# A nanobody against a thioredoxin-like protein from Bacillota

A protein surface that mixes exposed backbone, hydrophobic side chains and charges asks a binder to satisfy hydrogen bonding, shape and electrostatics at once. The target here, a thioredoxin-like fold domain-containing protein from Bacillota, posed this problem along a strand flanked by helices and loops. All structures and binding effects below came from a predictive model, not from experiment.

Target sequence: MNTIKIKVYGGINAAGGGCGCGCSGCTPADARAEFEAVQADLLKKYGEEALDFEFIDTGDDLHKYPKVQEIIQAGYSFPVIVVDGNPRLAGGMPMESMLKIINEIQAAQ

Starting nanobody: EVQLVESGGGLVRAGGSLRLSCAASLRINPHVLYTMGWFRQDPGKEREFVAAIPLTANSTSYPDSVKGRFTISKDNARNAVYLQMNNLKPEDTAVYYCAVSTTNGRRVEDFKYWGQGTQVTVSS

Backbone model:
């Protein structure tokens, strides 16, 4: 069983950008709060050895994350969710989407 | 969740051009980061990667066999992608499939949603 690596990138959204689409909010603190709640539920469901989570506050250093920067510049909102090195979600971490992604990866293992 | 409709295939002489279109229909999840691509398949062979473009970016991906001759592009307002095929050769004859991935891979197994295909025939 390979551990699935989930990196959640937080940052500051443009005014109203992420909040109007049903996303987790507009600030890094909002994204971190959603991350922590989703992380807890997913670890309970899959086990702590199945998933490896990291929250990354991009701060002033978005240029250090070119894949994430490209997504934000294309008009998507934080958070950006990268699973096993591949960006998969932006603007939120809906539980149904996270479950679908994790189940797909496990089925392919 | 995603349905794909290809169009624009047909018969063309060698050296000619065709433009394929693929429209995504039904619901697109606003949080999911999609990559759209084109594959092709000769009878009796496996599907071959032809082109890909993430909807989040303008970076494009091609194998050497079509690089410089084929161009993928997108229209985000229509949720569509296009494949401009120039300087067509008889070996480009195949069924061309539009496909969508929720990863950034280039292999057949990385693409989860497929159209039904459109025939391209290049006569000498």
């Amino acid at each position: 069983m390979n551990t699935i690596k989930i990196k959640v990138y937080g940052g500051i959204n443009a005014a109203g950008g992420g909040c109007g689409c049903g996303c987790s909010g507009c600030t890094p603190a909002d994204a971190r709060a959603e991350f922590e709640a989703v992380q807890a539920d997913l670890l309970k469901k899959y086990g702590e050895e199945a998933l490896d989570f990291e929250f990354i506050d991009t701060g002033d250093d978005l240029h250090k994350y070119p894949k994430v920067q490209e997504i934000i510049q294309a008009g998507y909102s934080f958070p950006v969710i990268v699973v096993d090195g591949n960006p998969r979600l932006a603007g939120g971490m809906p539980m149904e989407s996270m479950l679908k992604i994790i189940n797909e990866i496990q089925a392919a293992q | 969740e995603v349905q794909l409709v290809e169009s624009g295939g047909g018969l063309v002489r060698a050296g000619g051009s065709l433009r394929l279109s693929c429209a995504a229909s039904l619901r697109i999840n606003p949080h999911v980061l999609y990559t759209m691509g084109w594959f092709r398949q000769d009878p009796g062979k496996e599907r071959e990667f032809v082109a890909a473009i993430p909807l989040t970016a303008n970076s494009t991906s091609y194998p050497d066999s079509v690089k410089g001759r084929f161009t993928i592009s997108k229209d985000n307002a229509r949720n569509a992608v296009y494949l401009q095929m120039n300087n067509l050769k008889p070996e480009d004859t195949a069924v061309y499939y539009c496909a969508v991935s929720t990863t950034n891979g280039r292999r057949v197994e990385d693409f989860k949603y497929w159209g039904q295909g459109t025939q391209v025939t290049v006569s000498s």

Numbering is sequential along each chain rather than by an antibody scheme. The nanobody met the site with all three binding loops, CDR1, CDR2 and CDR3. Each mutant was made from the working design, the best so far, and compared with it.

## Leu33 to Val

The nanobody's Leu33, in CDR1, packed against the target's Ile71, Tyr76, Pro87, Arg88, Leu89 and Ala90, and shared a backbone hydrogen bond with Arg88. With valine, predicted affinity fell, and the mutant was dropped. No reliable pose emerged; the shorter side chain probably could not span this largely hydrophobic patch.

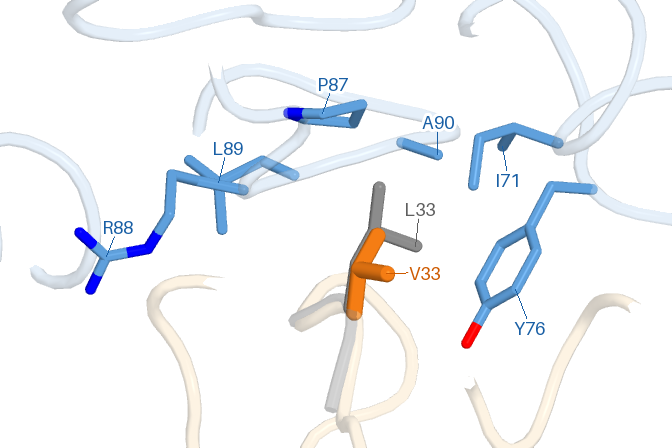
Leu33 to Val near the target's Ile71, Tyr76 and Pro87 to Ala90, with the old side chain gray, the new one orange and target residues blue. These views use one predicted model apiece and draw its polar contacts as dashes; the text follows the consensus of the predictions, so the two can differ.

## Val32 to Gly and Thr103 to Arg

Val32 in CDR1 rested on the target's Leu89, and Thr103 in CDR3 on its Arg88. The pair was predicted to be severely damaging and was discarded. The mutant could not be placed with confidence. Glycine removed a hydrophobic side chain and arginine brought positive charge toward Arg88, so either might have been responsible.

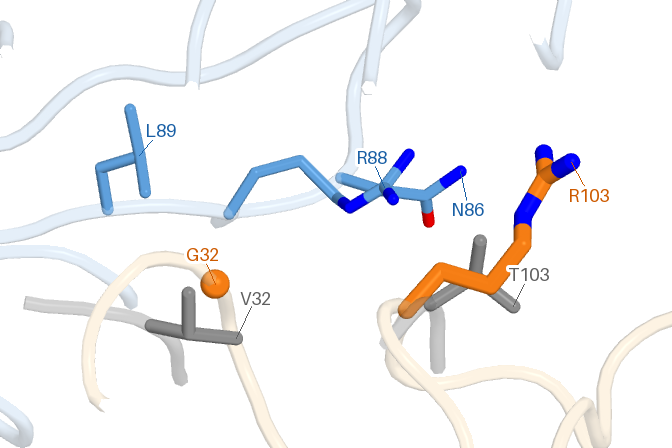
Val32 to Gly and Thr103 to Arg, laid onto the earlier pose, with the target's Asn86, Arg88 and Leu89.

## Val32 to Ser and Asn104 to Glu

Val32 covered the target's Leu89, whereas Asn104 in CDR3 had no steady partner. This mutant was a far poorer predicted binder and was rejected. Its pose was uncertain. A small, polar serine would cover leucine poorly, though the glutamate may have contributed.

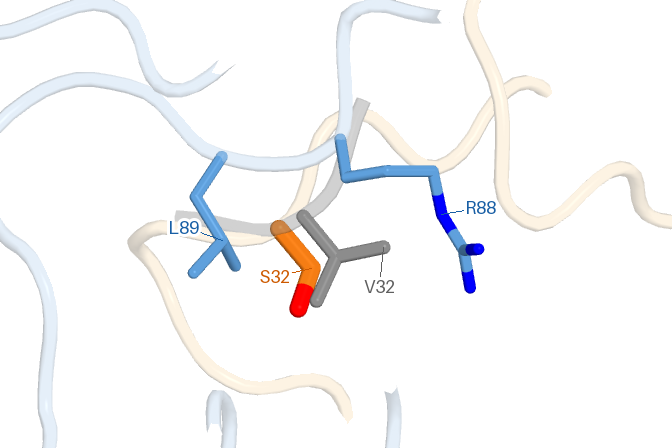
Val32 to Ser beside the target's Arg88 and Leu89.

## Asn104 to Asp and Tyr113 to Lys

In CDR3, Asn104 made no lasting contact and Tyr113 only grazed the target's Lys100. The changes were predicted to be tolerated, without gain, and were not kept. Neither new residue engaged the target steadily, which may explain why their charges mattered little.

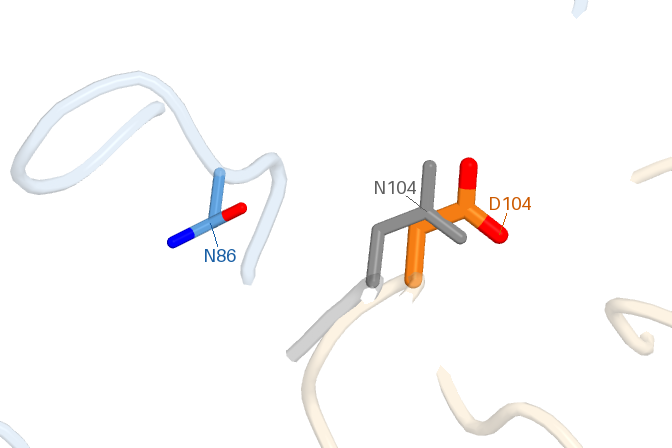
Asn104 to Asp near the target's Asn86.

## Leu33 to Tyr and Thr103 to Ser

Leu33 occupied the patch between the target's Ile71, Tyr76 and strand, while Thr103 leaned on the target's Arg88. Predicted affinity fell sharply, so the working design stood. No dependable pose was found. Tyrosine may have been too bulky, but its effect could not be separated from serine's.

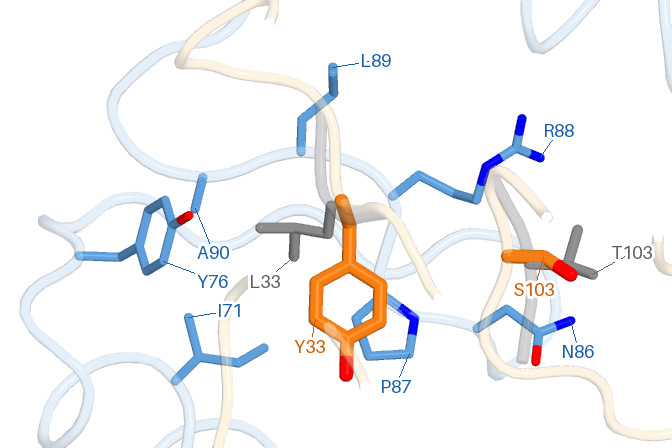
Leu33 to Tyr and Thr103 to Ser with the target's Ile71, Tyr76 and Asn86 to Ala90.

## Val32 to Lys

Here Val32, the partner of the target's Leu89, was changed alone. The mutant was far inferior by the score and was set aside. It had no trustworthy pose. Together with the glycine and serine mutants, this suggested that Leu89 needed a compact hydrophobic neighbor.

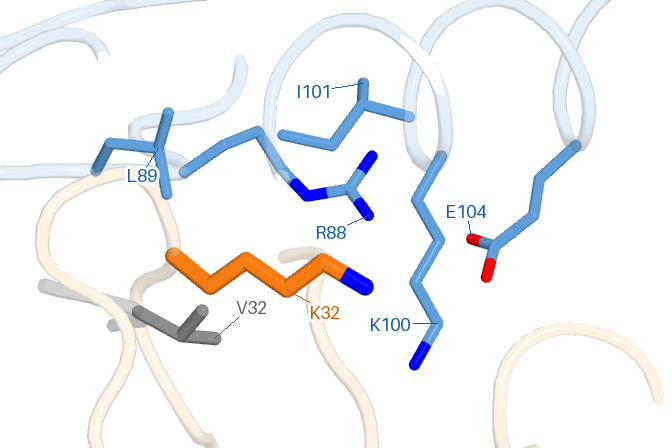
Val32 to Lys, laid onto the earlier pose, with the target's Arg88, Leu89, Lys100, Ile101 and Glu104.

## Leu55 to Ile

Leu55 in CDR2 only brushed the target's Tyr76. Its isomer gave a poorer predicted binder and was not retained. The pose became unreliable, which so faint a contact did not explain.

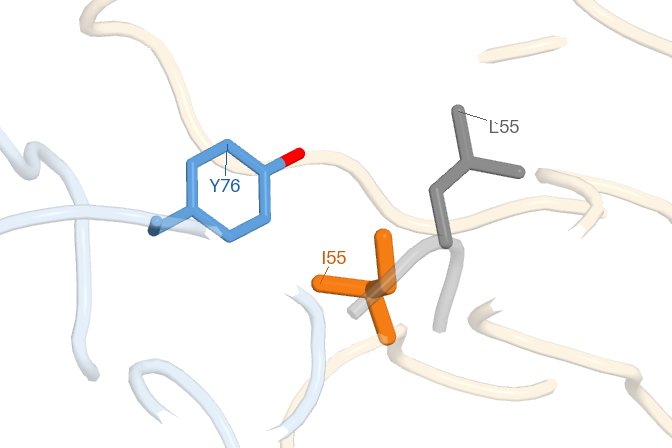
Leu55 to Ile beside the target's Tyr76.

## Leu33 to Phe and Thr103 to His

Both Leu33 and Thr103 touched the target's Arg88, and Leu33 also reached Ile71 and Tyr76. Installing the rings was predicted to be highly damaging, and neither was kept. The model settled on no convincing pose, perhaps because one or both crowded the strand.

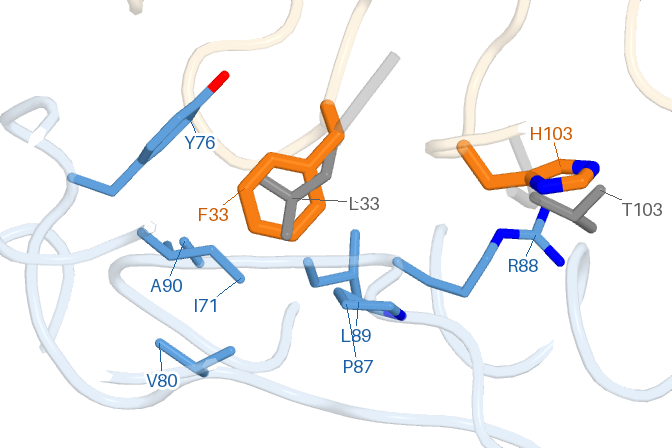
Leu33 to Phe and Thr103 to His with the target's Ile71, Tyr76, Val80 and Pro87 to Ala90.

## Thr102 to Ser and Thr103 to Ile

In CDR3, Thr102 hydrogen-bonded to the target's Arg88 through both backbone and side chain, and Thr103 packed against it. Predicted affinity was essentially unchanged, and so the threonines stayed. Serine preserved the bonding and isoleucine the packing, consistent with an even exchange.

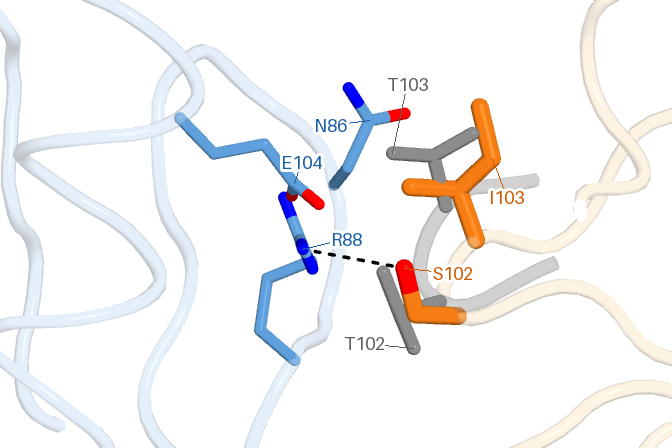
Thr102 to Ser and Thr103 to Ile with the target's Asn86, Arg88 and Glu104.

## His31 to Phe and Leu33 to Phe

His31 in CDR1 shared a backbone hydrogen bond with the target's Ala90 and lay against Gly91 and Pro94; Leu33 filled the neighboring patch. The mutant was a much poorer predicted binder and was abandoned. Its placement was doubtful. Every earlier replacement of Leu33 had accompanied a loss, so Phe31 was not necessarily at fault.

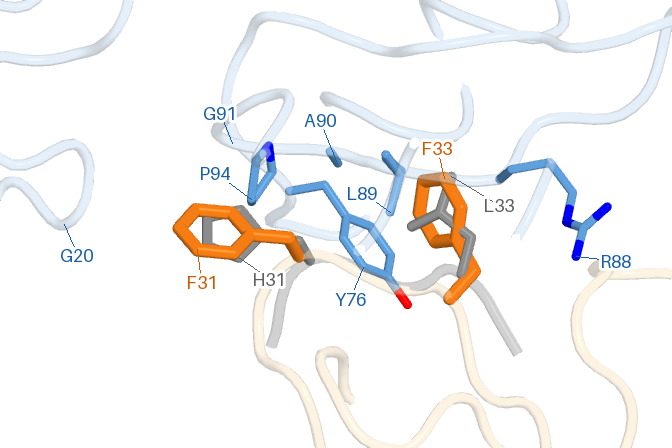
His31 to Phe and Leu33 to Phe with the target's Gly20, Tyr76, Arg88 to Gly91 and Pro94.

## Leu55 to Tyr and Ala57 to Arg

In CDR2, Leu55 skimmed the target's Tyr76 and Ala57 sat against its helical Glu70. The mutant was inferior by the score and went no further. Arginine could in principle pair with Glu70, but no secure pose supported this, and the cause of the loss remained unclear.

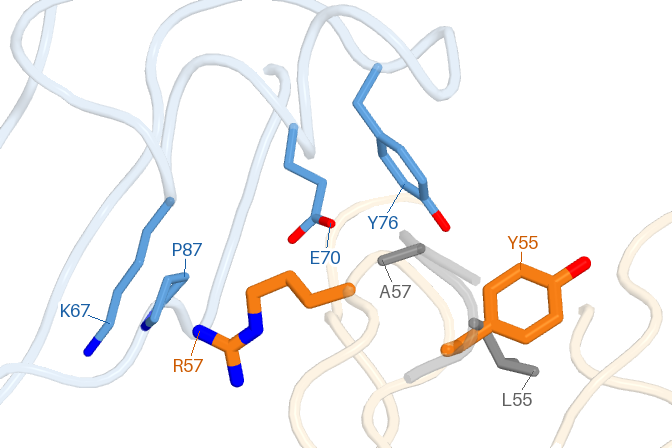
Leu55 to Tyr and Ala57 to Arg with the target's Lys67, Glu70, Tyr76 and Pro87.

## His31 to Tyr and Thr103 to Met

His31 bonded to the target's Ala90 and touched Gly91 and Pro94, while Thr103 touched Arg88. The combination was predicted to be advantageous and became the working design. Tyr31 kept histidine's contacts and added the target's Gly92, and Met103 reached Asn86 as well as Arg88, although the nanobody's Thr56 slipped off Ile71. Glycines leave backbone exposed for a flat ring to cover, and methionine can lie along an arginine, so either change could have helped.

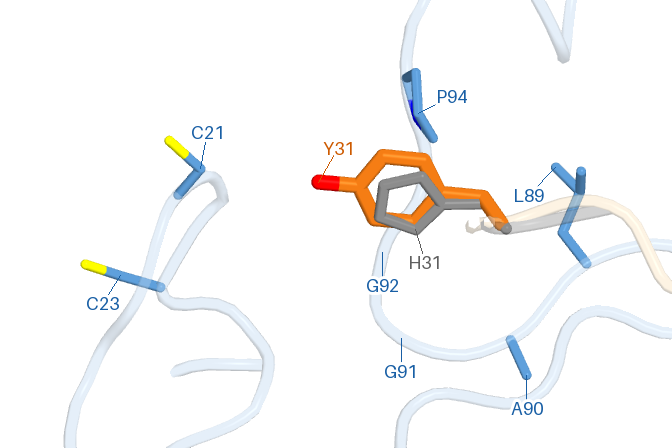
His31 to Tyr with the target's Cys21, Cys23, Leu89 to Gly92 and Pro94.

## Leu33 to Phe

Leu33, still seated among the target's Ile71, Tyr76 and strand residues, was now changed alone. Predicted affinity fell steeply, and leucine stayed. No credible pose remained. Phenylalanine thus sufficed for a large loss, and since the smaller valine had also fared worse, the patch appeared to select for shape as well as hydrophobicity.

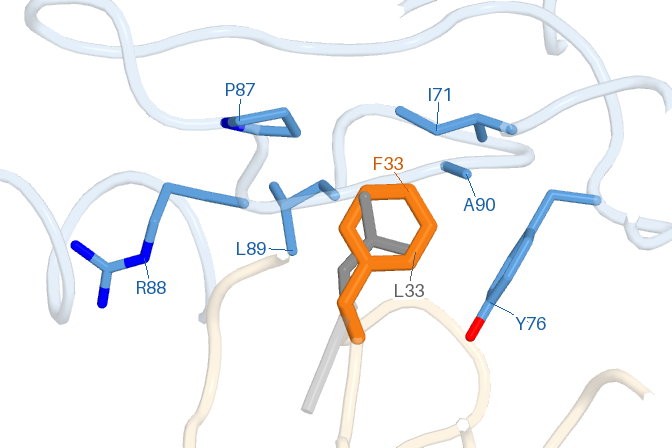
Leu33 to Phe with the target's Ile71, Tyr76 and Pro87 to Ala90.

## Tyr31 to Leu

Tyr31 covered the target's Gly91, Gly92 and Pro94 and bonded to Ala90. Leucine made a poorer predicted binder and was not adopted. The backbone bond survived, but the Gly92 contact vanished, as did the hydrogen bond from the nanobody's Asn29 to the target's Ser97. A branched side chain probably covered this loop less well than tyrosine's ring.

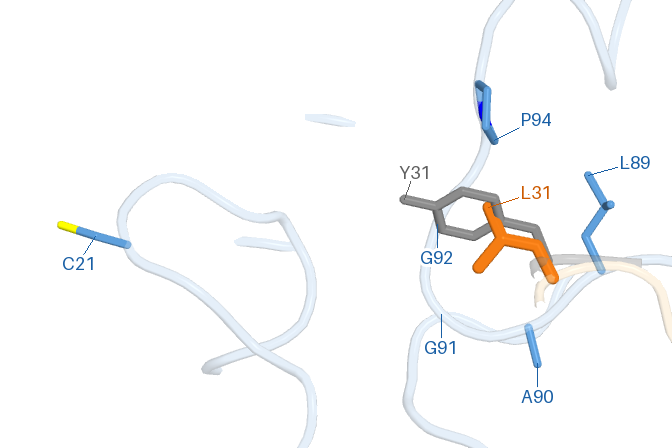
Tyr31 to Leu with the target's Cys21, Leu89 to Gly92 and Pro94.

## Tyr31 to Met

The same tyrosine, lying across the target's glycine loop, was exchanged for a flexible chain. This was predicted to be damaging, and Tyr31 remained. Methionine held the target's Ala90, Gly92 and Pro94 but missed Gly91, while the nanobody's Asn29 lost Ser97 and its Val32 lost Leu89. Tyrosine may therefore have steadied its CDR1 neighbors too.

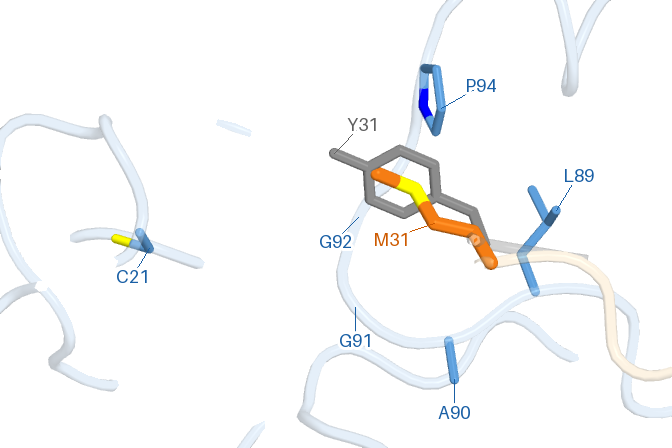
Tyr31 to Met with the target's Cys21, Leu89 to Gly92 and Pro94.

## Thr102 to Glu

Thr102 engaged the target's Arg88 through backbone and side chain. Predicted affinity rose, and this mutant became the working design. Glutamate kept the backbone bond and traded the other for a salt bridge with the target's helical Lys100. That pairing, beyond the reach of threonine or serine, probably outweighed the new proximity of the nanobody's like-charged Lys112 to Lys100.

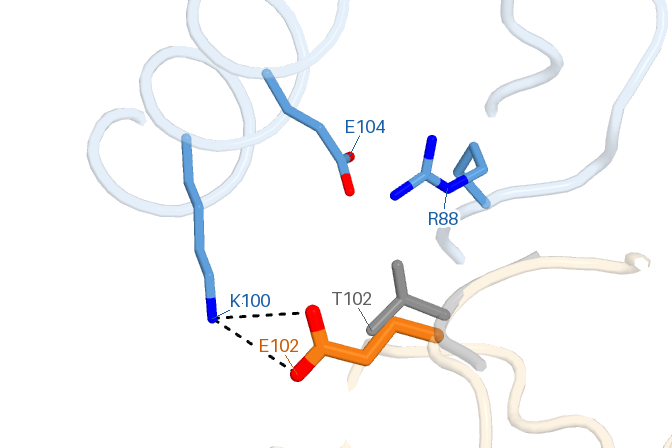
Thr102 to Glu with the target's Arg88, Lys100 and Glu104.

## Met36 to Ala

Met36 in CDR1 had no steady contact with the target. Its truncation was predicted to be tolerated but brought no advantage, so it was not carried forward. Alanine likewise made no contact, as expected away from the interface.

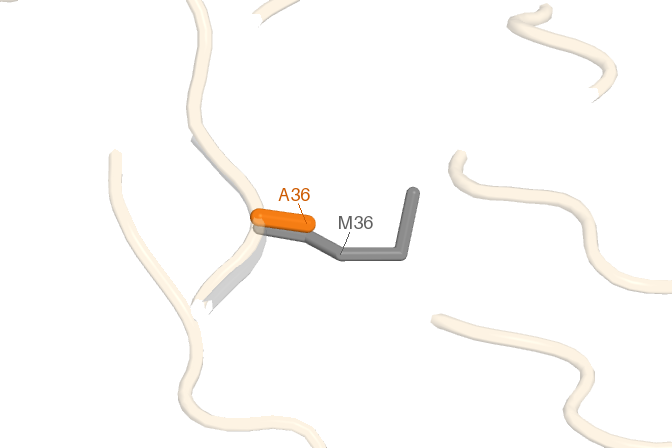
Met36 to Ala, with no target residue close enough to draw.

## Pro54 to Leu and Thr56 to Asn

In CDR2, Pro54 had no regular partner, while Thr56 in this working design touched both Ile71 and Tyr76 of the target. The mutant was inferior by the score and was discarded. Leu54 gained Tyr76, but Asn56 lost Ile71. The nanobody's Ala57 moved from Glu70 to Ala74 and Tyr76, its Arg106 paired with Glu70, and its Asn104 lost a backbone hydrogen bond it had acquired to the target's Asn86. The new contacts apparently did not repay this rearrangement.

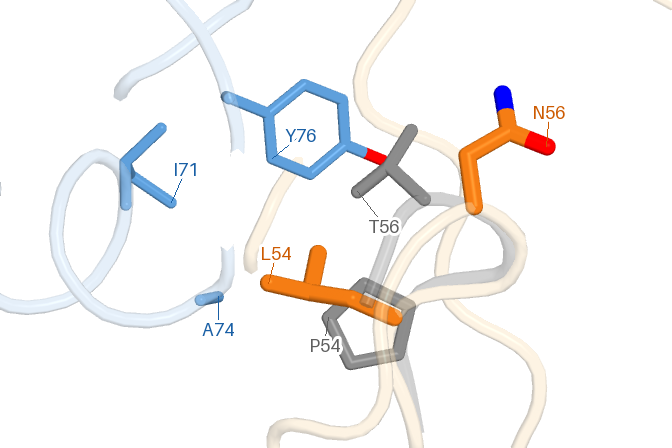
Pro54 to Leu and Thr56 to Asn, with the old binder laid onto the new pose, near the target's Ile71, Ala74 and Tyr76.

## Thr56 to Asn and Met103 to Ala

Thr56 lay against the target's Ile71 and Tyr76, and Met103 against its Asn86 and Arg88. Predicted affinity fell, leaving the working design in place. Asn56 kept threonine's contacts, but Ala103 touched only Arg88, and the nanobody's Asn104 again lost its bond to Asn86. Shortening residue 103 may have loosened CDR3, although Asn56, present in both mutants that lost this bond, could also have been responsible.

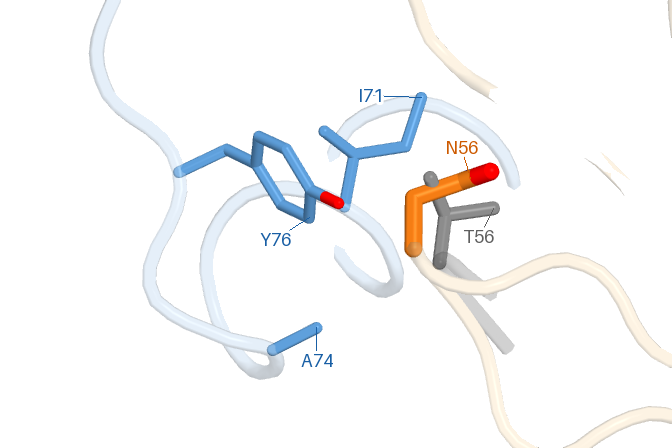
Thr56 to Asn with the target's Ile71, Ala74 and Tyr76.

## What the target wants from a binder

The best design carried His31 to Tyr, Thr102 to Glu and Thr103 to Met. It was a far better predicted binder than the starting nanobody, with a moderately confident modelled interface.

Final nanobody: EVQLVESGGGLVRAGGSLRLSCAASLRINPYVLYTMGWFRQDPGKEREFVAAIPLTANSTSYPDSVKGRFTISKDNARNAVYLQMNNLKPEDTAVYYCAVSEMNGRRVEDFKYWGQGTQVTVSS

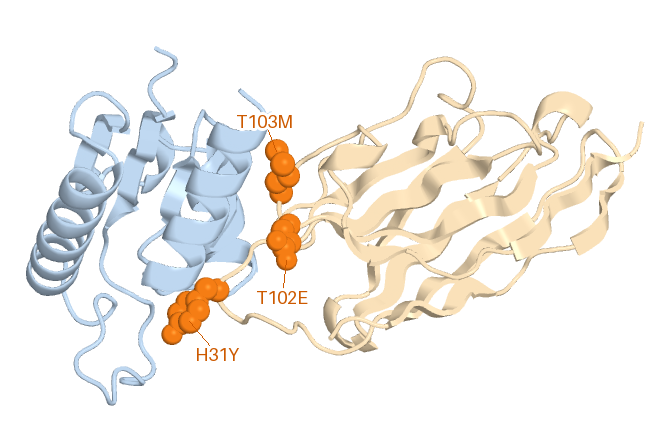
The whole final complex, with the target pale blue, the binder pale orange and side chains that differ from the start as orange spheres.

The predictions favored a CDR1 that bonded backbone to backbone with the target's Arg88 and Ala90 and carried closely fitted side chains: leucine at 33 for the patch by Ile71 and Tyr76, valine at 32 against Leu89, and tyrosine at 31 over Gly91, Gly92 and Pro94. In CDR3 they favored glutamate at 102, paired with the target's Lys100. Methionine at 103 lay along the target's Asn86 and Arg88, though its own benefit was never isolated.

The predictions argued against shrinking residue 33 or making it aromatic, placing lysine and probably glycine or serine at 32, and giving up the ring at 31. They also favored leaving CDR2 as it began, since every mutant that altered it was a poorer predicted binder.